# Side-chain edits in a minibinder against an SMC protein

The target is chromosome segregation protein SMC from Coriobacteriaceae, possibly a single domain of it.

Target sequence: MGVEAMERQLENARVALRELEQEREGLASFMTQVANGRAEFEGQLARKRNVAQRIRLVPNAKLAQGIAGLIDSRLDNGFSGGIEGCFDGVAREGQRAIAQVEQEIQRTRATIASLEDNIVAERRRIAEEERRRAEEAARAAVEAAQAARQV

Starting binder sequence: SNLTPEEQKEKVKEKKKEAEEVIKNSKSPRIKRFATLAFVLYVGTAFFRDPSDEVVEDLKKFIRKNKEYLTKEEVEAFLKLAEMGRA

Modelled complex:
């Protein structure tokens, strides 16, 4: 394979690496946003549960119990457990996605290193062949000059 | 403390624009999915206390528009989350 072709492949791999690194950063940023959303959700749940407790302390116990019950039913453990399950699933999926992108980055870096080594090796081979040919041409020129002087 | 209705609307618009720009321009289905999830989960839960009706409807509209990046179970759960915000 010629040096020019390998150089084009190397540039393509470098572009792919930059895109993969951008994808990793994007995934990490979205995972932070999801974690922030989970923390906010859990804070809102705690606040609403606190309101229900305070309402139960009001002297009109029958009305207060009715209102606290309505708040508690909206905070049903089945509903909150379903949402927490979604957050857990998204977190695990995101970690796997980041790991996959990191593996792709590693493969792309290995391809770049191999291309760099192959380009260096091929340039050395070309330079050695050119040096050998120049030495042959120099010897031929000396012999021709010597032959021209004999006559 | 709570954002005003106008502040909620502006924050949601900002986050929605960010997510839609990523979804439109990315070649990665992974990025499209996580942009969708990040918007829905962050906005849907950050405004759980007293969102305006407009914010709830915008969230539901976004979920339906981008449901191809979500599971059926996720769509159902997120639409329920949005309705719980009205309470």
């Amino acid at each position: 394979m010629g040096v020019e072709a390998m150089e084009r492949q190397l540039e393509n791999a470098r572009v792919a690496l930059r895109e993969l690194e951008q994808e990793r950063e994007g995934l990490a940023s979205f995972m932070t946003q999801v974690a922030n959303g989970r923390a906010e959700f859990e804070g809102q749940l705690a606040r609403k549960r606190n309101v229900a407790q305070r309402i139960r302390l009001v002297p009109n116990a029958k009305l207060a119990q009715g209102i606290a019950g309505l708040i508690d039913s909206r905070l049903d453990n089945g509903f909150s457990g379903g949402i927490e399950g979604c957050f857990d699933g998204v977190a695990r999926e995101g970690q796997r996605a980041i790991a996959q992108v990191e593996q792709e980055i590693q493969r792309t870096r290995a391809t770049i290193a191999s291309l760099e080594d192959n380009i260096v090796a091929e340039r050395r081979r070309i330079a050695e062949e050119e040096r050998r040919r120049a030495e042959e041409a120099a010897r031929a020129a000396v012999e021709a000059a010597q032959a021209a002087r004999q006559v | 403390s709570n954002l005003t209705p106008e502040e909620q609307k502006e924050k949601v618009k900002e986050k929605k624009k960010e997510a839609e720009e990523v979804i439109k321009n990315s070649k990665s289905p992974r990025i499209k999915r996580f942009a969708t999830l990040a918007f829905v989960l962050y906005v849907g839960t950050a405004f759980f206390r007293d969102p305006s009706d407009e914010v709830v409807e915008d969230l539901k509209k976004f979920i339906r528009k981008n449901k191809e990046y979500l599971t059926k179970e996720e769509v159902e759960a997120f639409l329920k989350l949005a309705e719980m915000g009205r309470a």

All structures and binding effects described here are computed, and none has been measured.

## Helix 4 and the start of helix 2

The first trial is A77→K in binder helix 4, where the alanine only grazes target C86. Predicted binding is improved, and this variant becomes the incumbent, the design on which further edits are made. K77 packs against C86, as does binder L41, although binder R30 and T45 lose hydrogen bonds to target Q100 and the G37 backbone. Lysine's long hydrocarbon stem probably reaches a surface that a methyl group can hardly touch.

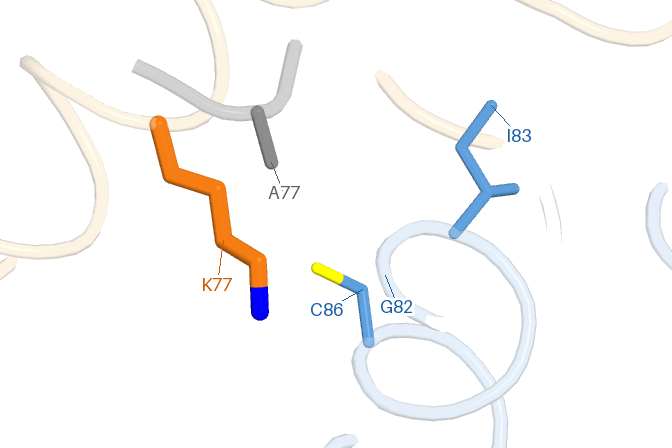
A77→K beside target G82, I83 and C86, with the old side chain in gray, the new one in orange and target residues in blue. Throughout, dashed lines are the polar contacts of just the one model drawn; the description keeps to bonds found in a majority of the models.

The next trial pairs I31→G in helix 2 with M84→K in helix 4. I31 lies against target E23, G26, L27 and F30, and M84 against target F79. The pair is computed to be strongly unfavorable. G31 holds no steady contact, K84 only skims target N77, G78 and F79, and binder V22 comes off target F30. Hydrophobic packing is lost at both sites, and glycine may also loosen the helix, but the damage cannot be assigned to either edit alone.

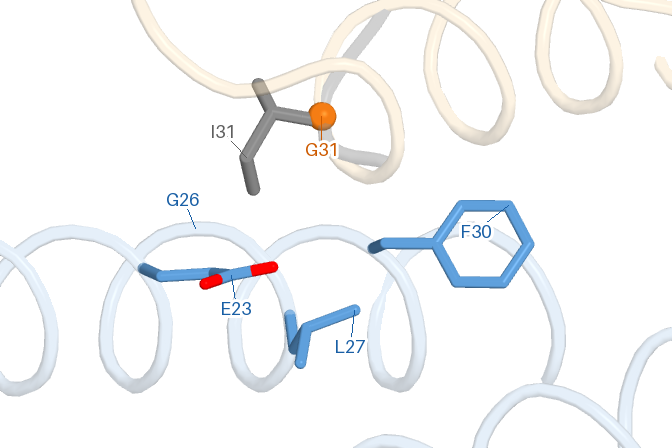
I31→G with target E23, G26, L27 and F30.

R33→H changes a helix 2 arginine that forms a salt bridge with target E93. Predicted binding is greatly reduced. H33 finds no lasting partner, and binder L81 leaves target F79, while binder R30 and R49 pick up target V101 and Q44. Histidine is shorter and mostly uncharged at neutral pH, so it likely lacks both the reach and the charge to pair with E93.

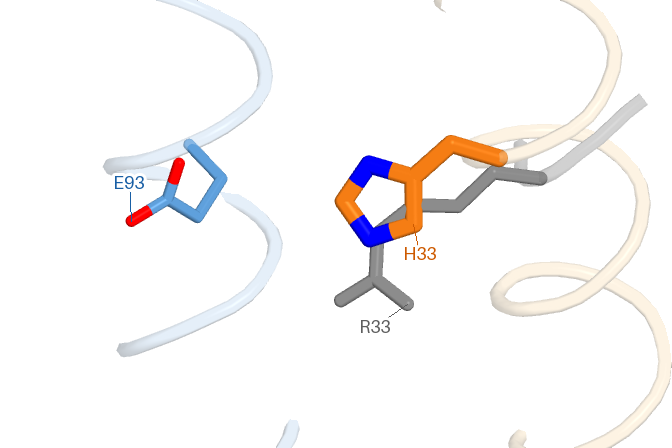
R33→H with target E93.

F34→M and A35→L are tried together in helix 2. F34 spreads across target L27, F30, M31, V90, E93, G94 and A97, while A35 rests on F30. The combination is expected to hurt badly. The variant cannot be placed reliably on the target, so its contacts are unknown. Methionine may cover the patch less well than a ring, or leucine may crowd F30, or both.

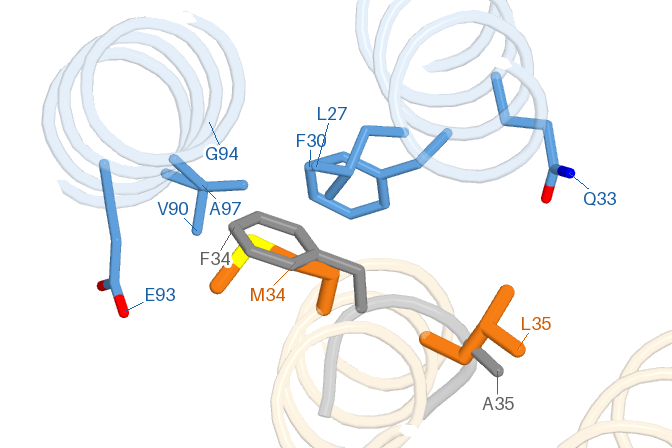
F34→M and A35→L among target L27, F30, Q33, V90, E93, G94 and A97.

## The two ends of helix 2 and the chain termini

At the far end of helix 2, F48→Q replaces a ring that lightly touches target Q44. The edit is predicted to be neutral, and the incumbent keeps F48. Q48 packs against target F41 and Q44 and hydrogen-bonds to target K48, including through the backbone. These added contacts may only repay the cost of taking a polar amide out of water.

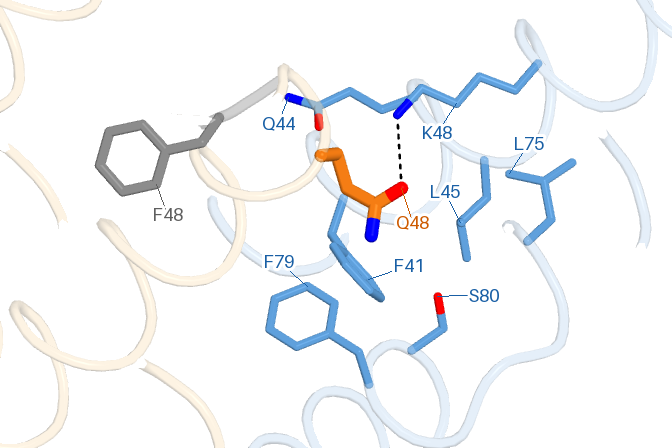
F48→Q near target F41, Q44, L45 and K48, with the old binder laid onto the new pose.

S1→K and G85→V alter opposite ends of the binder. S1 brushes target E40, and G85 in helix 4 has no steady target contact. Together they are predicted to impair binding. V85 reaches target F79, K1 settles on no target residue, and binder L41 loses target C86. That loss may outweigh the new packing, though the trial does not separate the edits.

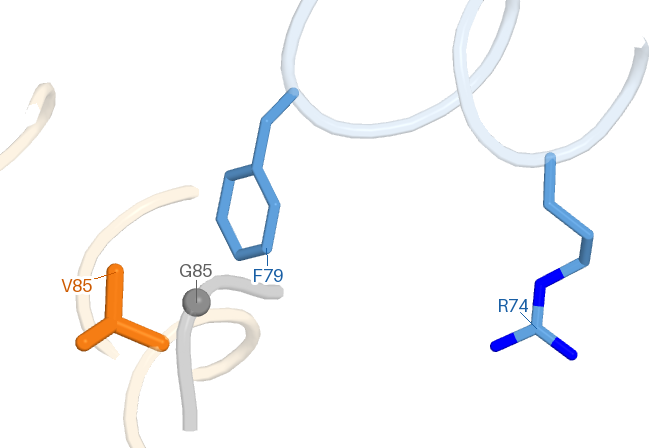
G85→V with target R74 and F79.

R30→F puts an aromatic ring at the start of helix 2, where the arginine makes a salt bridge with target E23. This is computed to be highly unfavorable, and no dependable binding mode emerges. The likely problem is that phenylalanine offers the glutamate neither a positive charge nor a hydrogen bond donor.

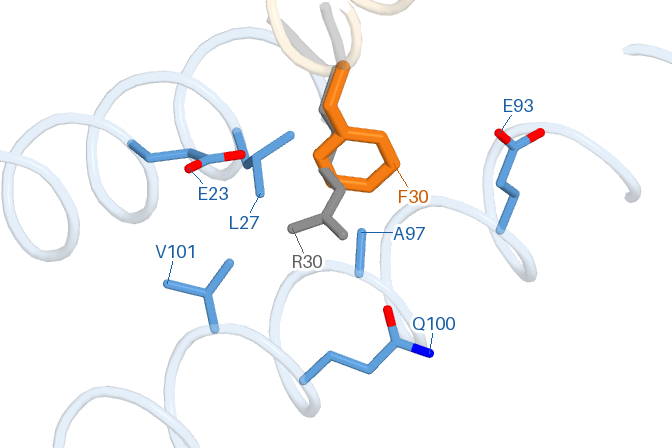
R30→F near target E23, L27, A97 and Q100, with the variant laid onto the earlier design's pose.

The next trial combines S28→N, in the loop before helix 2, with F48→M. S28 hydrogen-bonds to target E23, and F48 has only its glancing contact with target Q44. The pair is predicted to be beneficial, and both edits join K77 in the incumbent. N28 keeps the bond to E23, while M48 packs against target F41 and Q44. Binder R30 and T45 regain their hydrogen bonds to target Q100 and G37, though binder L41 loses target C86. The helix may sit better overall, but neither edit can take the credit alone.

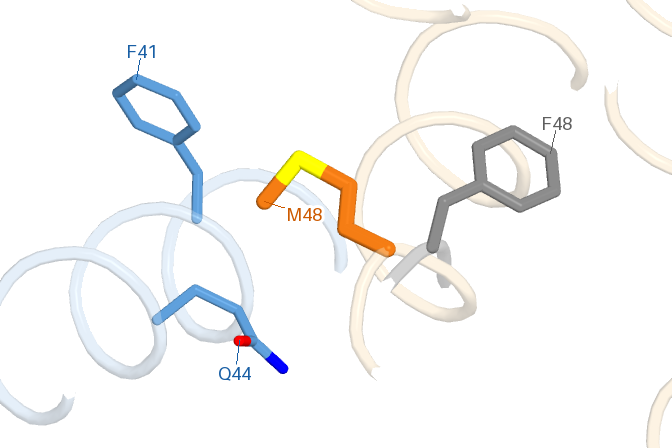
F48→M with target F41 and Q44.

## The middle of helix 2 and neighboring helix 1

A38→K lengthens a helix 2 side chain that sits against target F30 and Q33. Predicted binding is sharply reduced. K38 keeps both contacts and adds a hydrogen bond to Q33, and binder F34 gains target A97. However, binder V22 loses target F30, and binder I31 loses both L27 and F30. The larger residue plausibly props the surfaces apart, trading nearby hydrophobic packing for a polar contact.

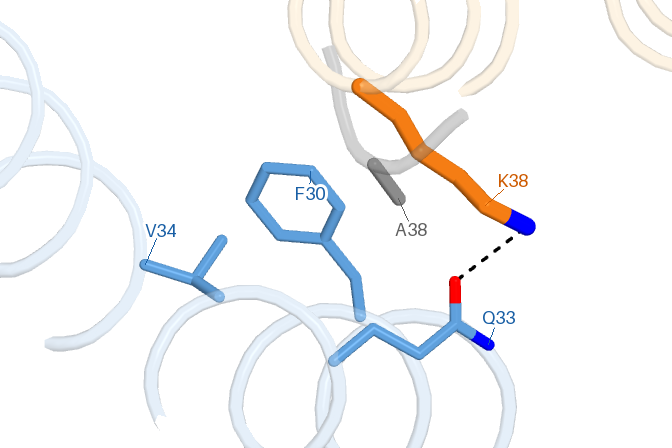
A38→K with target F30, Q33 and V34.

K15→N changes a helix 1 lysine that has no persistent contact with the target. The edit is predicted to be strongly deleterious, and the variant has no reliable placement. The contacts do not explain this. Asparagine is a poorer helix former than lysine, so an effect on the binder's own fold is one possibility.

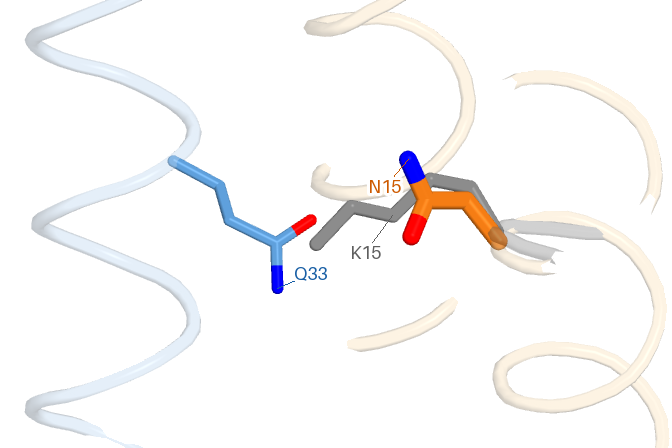
K15→N and target Q33, with the variant laid onto the earlier design's pose.

Back in helix 2, L41→Y replaces a leucine nestled against target V34 and F87. It is expected to hurt severely. The modelled complex is too uncertain to give contacts, but tyrosine may be too bulky for this spot, and its hydroxyl would be costly to bury among nonpolar side chains.

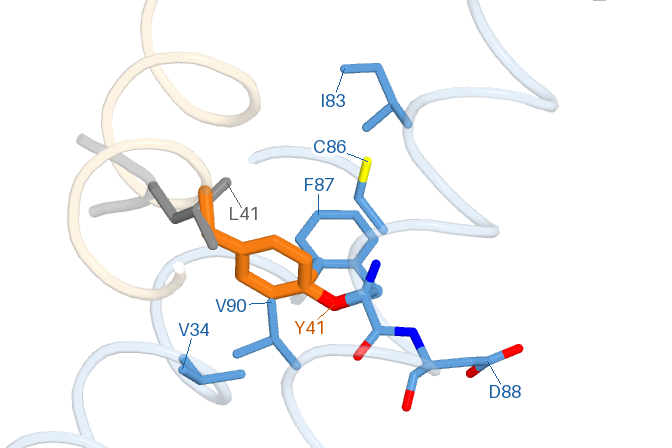
L41→Y among target V34, I83, C86, F87, D88 and V90.

F34→A trims the ring that, in the incumbent, covers target L27, F30, M31, E93 and G94. Predicted binding is greatly reduced, again without a trustworthy arrangement of the two chains. This time position 34 changes alone, so the loss belongs to it. The phenylalanine appears to bridge two target helices, filling a space that a methyl group would leave empty.

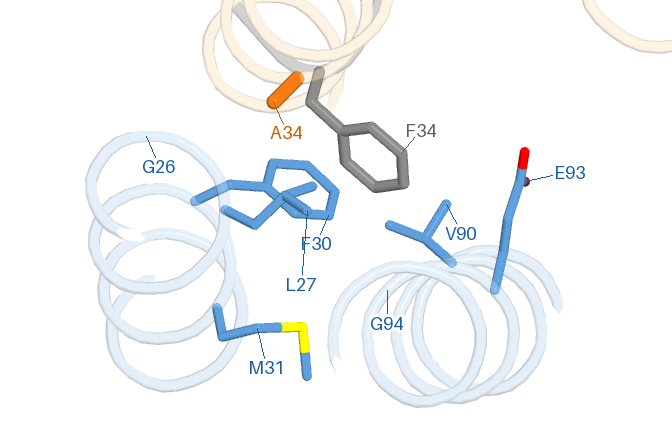
F34→A among target G26, L27, F30, M31, V90, E93 and G94.

## Around target F79 and Q44

F47→L edits a residue late in helix 2 that makes no steady contact with the target. It is computed to be favorable, and L47 is carried forward with N28, M48 and K77. The leucine packs against target F79, while binder N28, L41 and M48 add packing on target E23, C86 and S80, respectively. Some contacts go, including binder I31 with target F30, A38 with Q33, and the T45 hydrogen bond to G37. The smaller, branched side chain probably fits against F79 in a way the rigid ring does not.

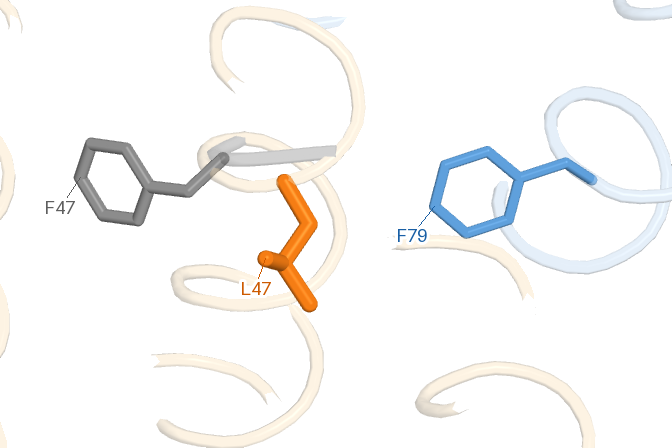
F47→L and target F79, with the old binder laid onto the new pose.

S1→M changes the binder's first residue, which barely reaches target E40. Predicted binding is essentially unchanged, so S1 stays. M1 makes only faint contact with target Q44 and R47. A chain terminus is often mobile, which may keep a hydrophobic side chain here from burying much surface.

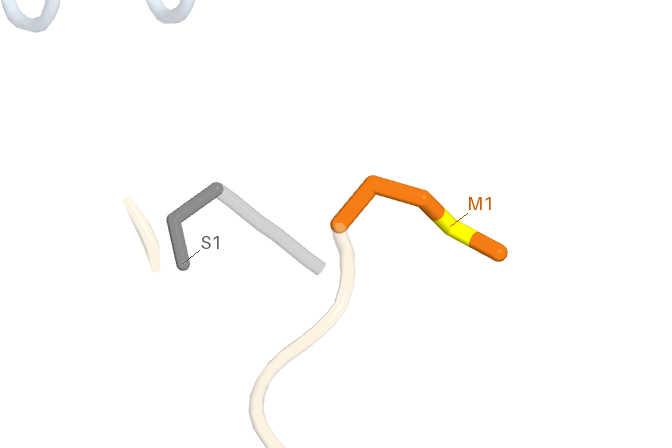
S1→M with the old binder laid onto the new pose and no target residue close enough to be drawn.

N28→S and M48→G come as a pair. N28 packs against and hydrogen-bonds to target E23. M48 now lies across target F41, Q44, L45, F79 and S80, with a backbone hydrogen bond to target K48. The edits are predicted to impair binding heavily. S28 still bonds to E23, but G48 retains only the backbone bond, and binder R30 loses target A97 and Q100. The emptied space at position 48 and glycine's flexibility are the likeliest causes, although the loop edit may contribute.

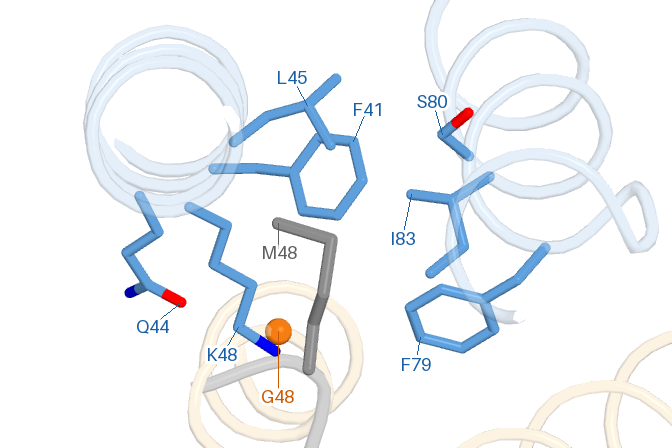
M48→G among target F41, Q44, L45, K48, F79, S80 and I83.

## Along the binding face of helix 2

L41→G removes a side chain that now touches target V34, C86, F87 and V90. The result is computed to be very unfavorable. G41 only grazes target I83, C86 and F87. Binder V40 picks up C86, but farther away binder R30 loses its salt bridge to target E23 and its packing on L27, and I31 leaves target G26. A cavity here seems to unsettle the helix well beyond the edit. Taken with the tyrosine result, this suggests a site that suits a medium-sized nonpolar residue.

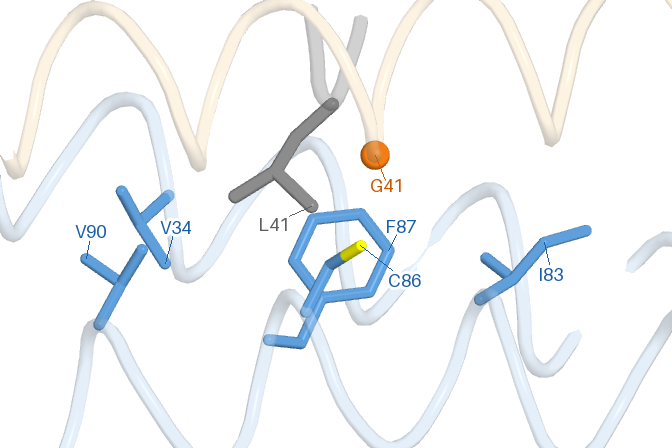
L41→G among target V34, I83, C86, F87 and V90.

M48→F restores the starting residue where methionine contacts target F41, Q44, L45, F79 and S80. It is predicted to be neutral, and the incumbent keeps M48. The ring holds those contacts and the backbone hydrogen bond, and adds packing on target K48, L75 and I83. Either side chain apparently fills the site well enough. This also cautions against crediting methionine for the earlier gain alongside S28→N, although neighboring position 47 has since changed.

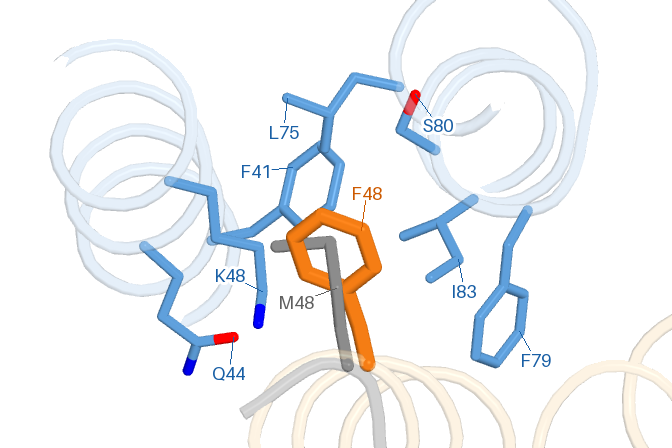
M48→F among target F41, Q44, K48, L75, F79, S80 and I83.

R30→L replaces an arginine that pairs with target E23, hydrogen-bonds to Q100 and lays its stem on L27 and A97. Predicted binding is reduced. The binder shifts on the target, and L30 packs against target E93. Binder I31, F34 and L37 gain contacts, but A38 loses target F30 and L41 loses target C86 and V90. As with phenylalanine, a nonpolar replacement probably lacks the polar links that help position this end of the helix.

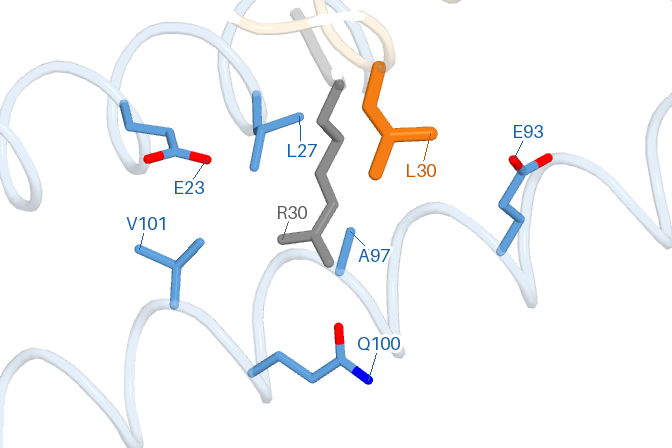
R30→L among target E23, L27, E93, A97, Q100 and V101.

## The interface as a whole

The best design carries S28→N, F47→L, F48→M and A77→K. Its predicted binding is greatly improved over the start, and its interface is modelled with confidence.

Final binder sequence: SNLTPEEQKEKVKEKKKEAEEVIKNSKNPRIKRFATLAFVLYVGTALMRDPSDEVVEDLKKFIRKNKEYLTKEEVEKFLKLAEMGRA

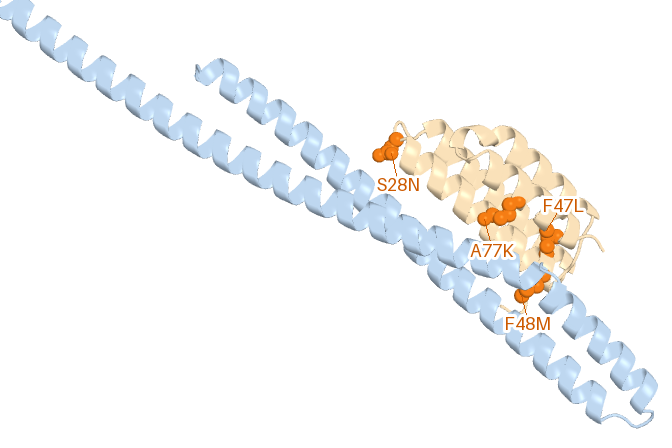
The whole final complex, with the target in pale blue, the binder in pale orange and side chains that differ from the start as orange spheres.

The predictions favor a binder that lays a closely fitted hydrophobic face of helix 2 along the target's helices. They prefer phenylalanine at binder position 34, over target L27, F30 and V90, and leucine at 41, against target V34, C86, F87 and V90. Beside target F30, they prefer alanine to lysine at 38. Binder I31, A35 and M84 also look worth keeping, though each was changed only alongside another edit.

At the start of helix 2, the predictions favor arginines at 30 and 33 to pair with target E23 and E93, and the best design has a small hydrogen-bonding residue at 28. At the other end, they favor leucine at 47 against target F79 and a substantial side chain at 48, where methionine and glutamine each fare about as well as phenylalanine. On helix 4, they favor lysine over alanine at 77, within reach of target C86.

The predictions argue against glycine on the packing face, added bulk at 38 or 41, loss of either salt bridge, and asparagine at 15 in helix 1. They give little reason to add contacts for their own sake, especially where a new one disturbs the hydrophobic packing nearby.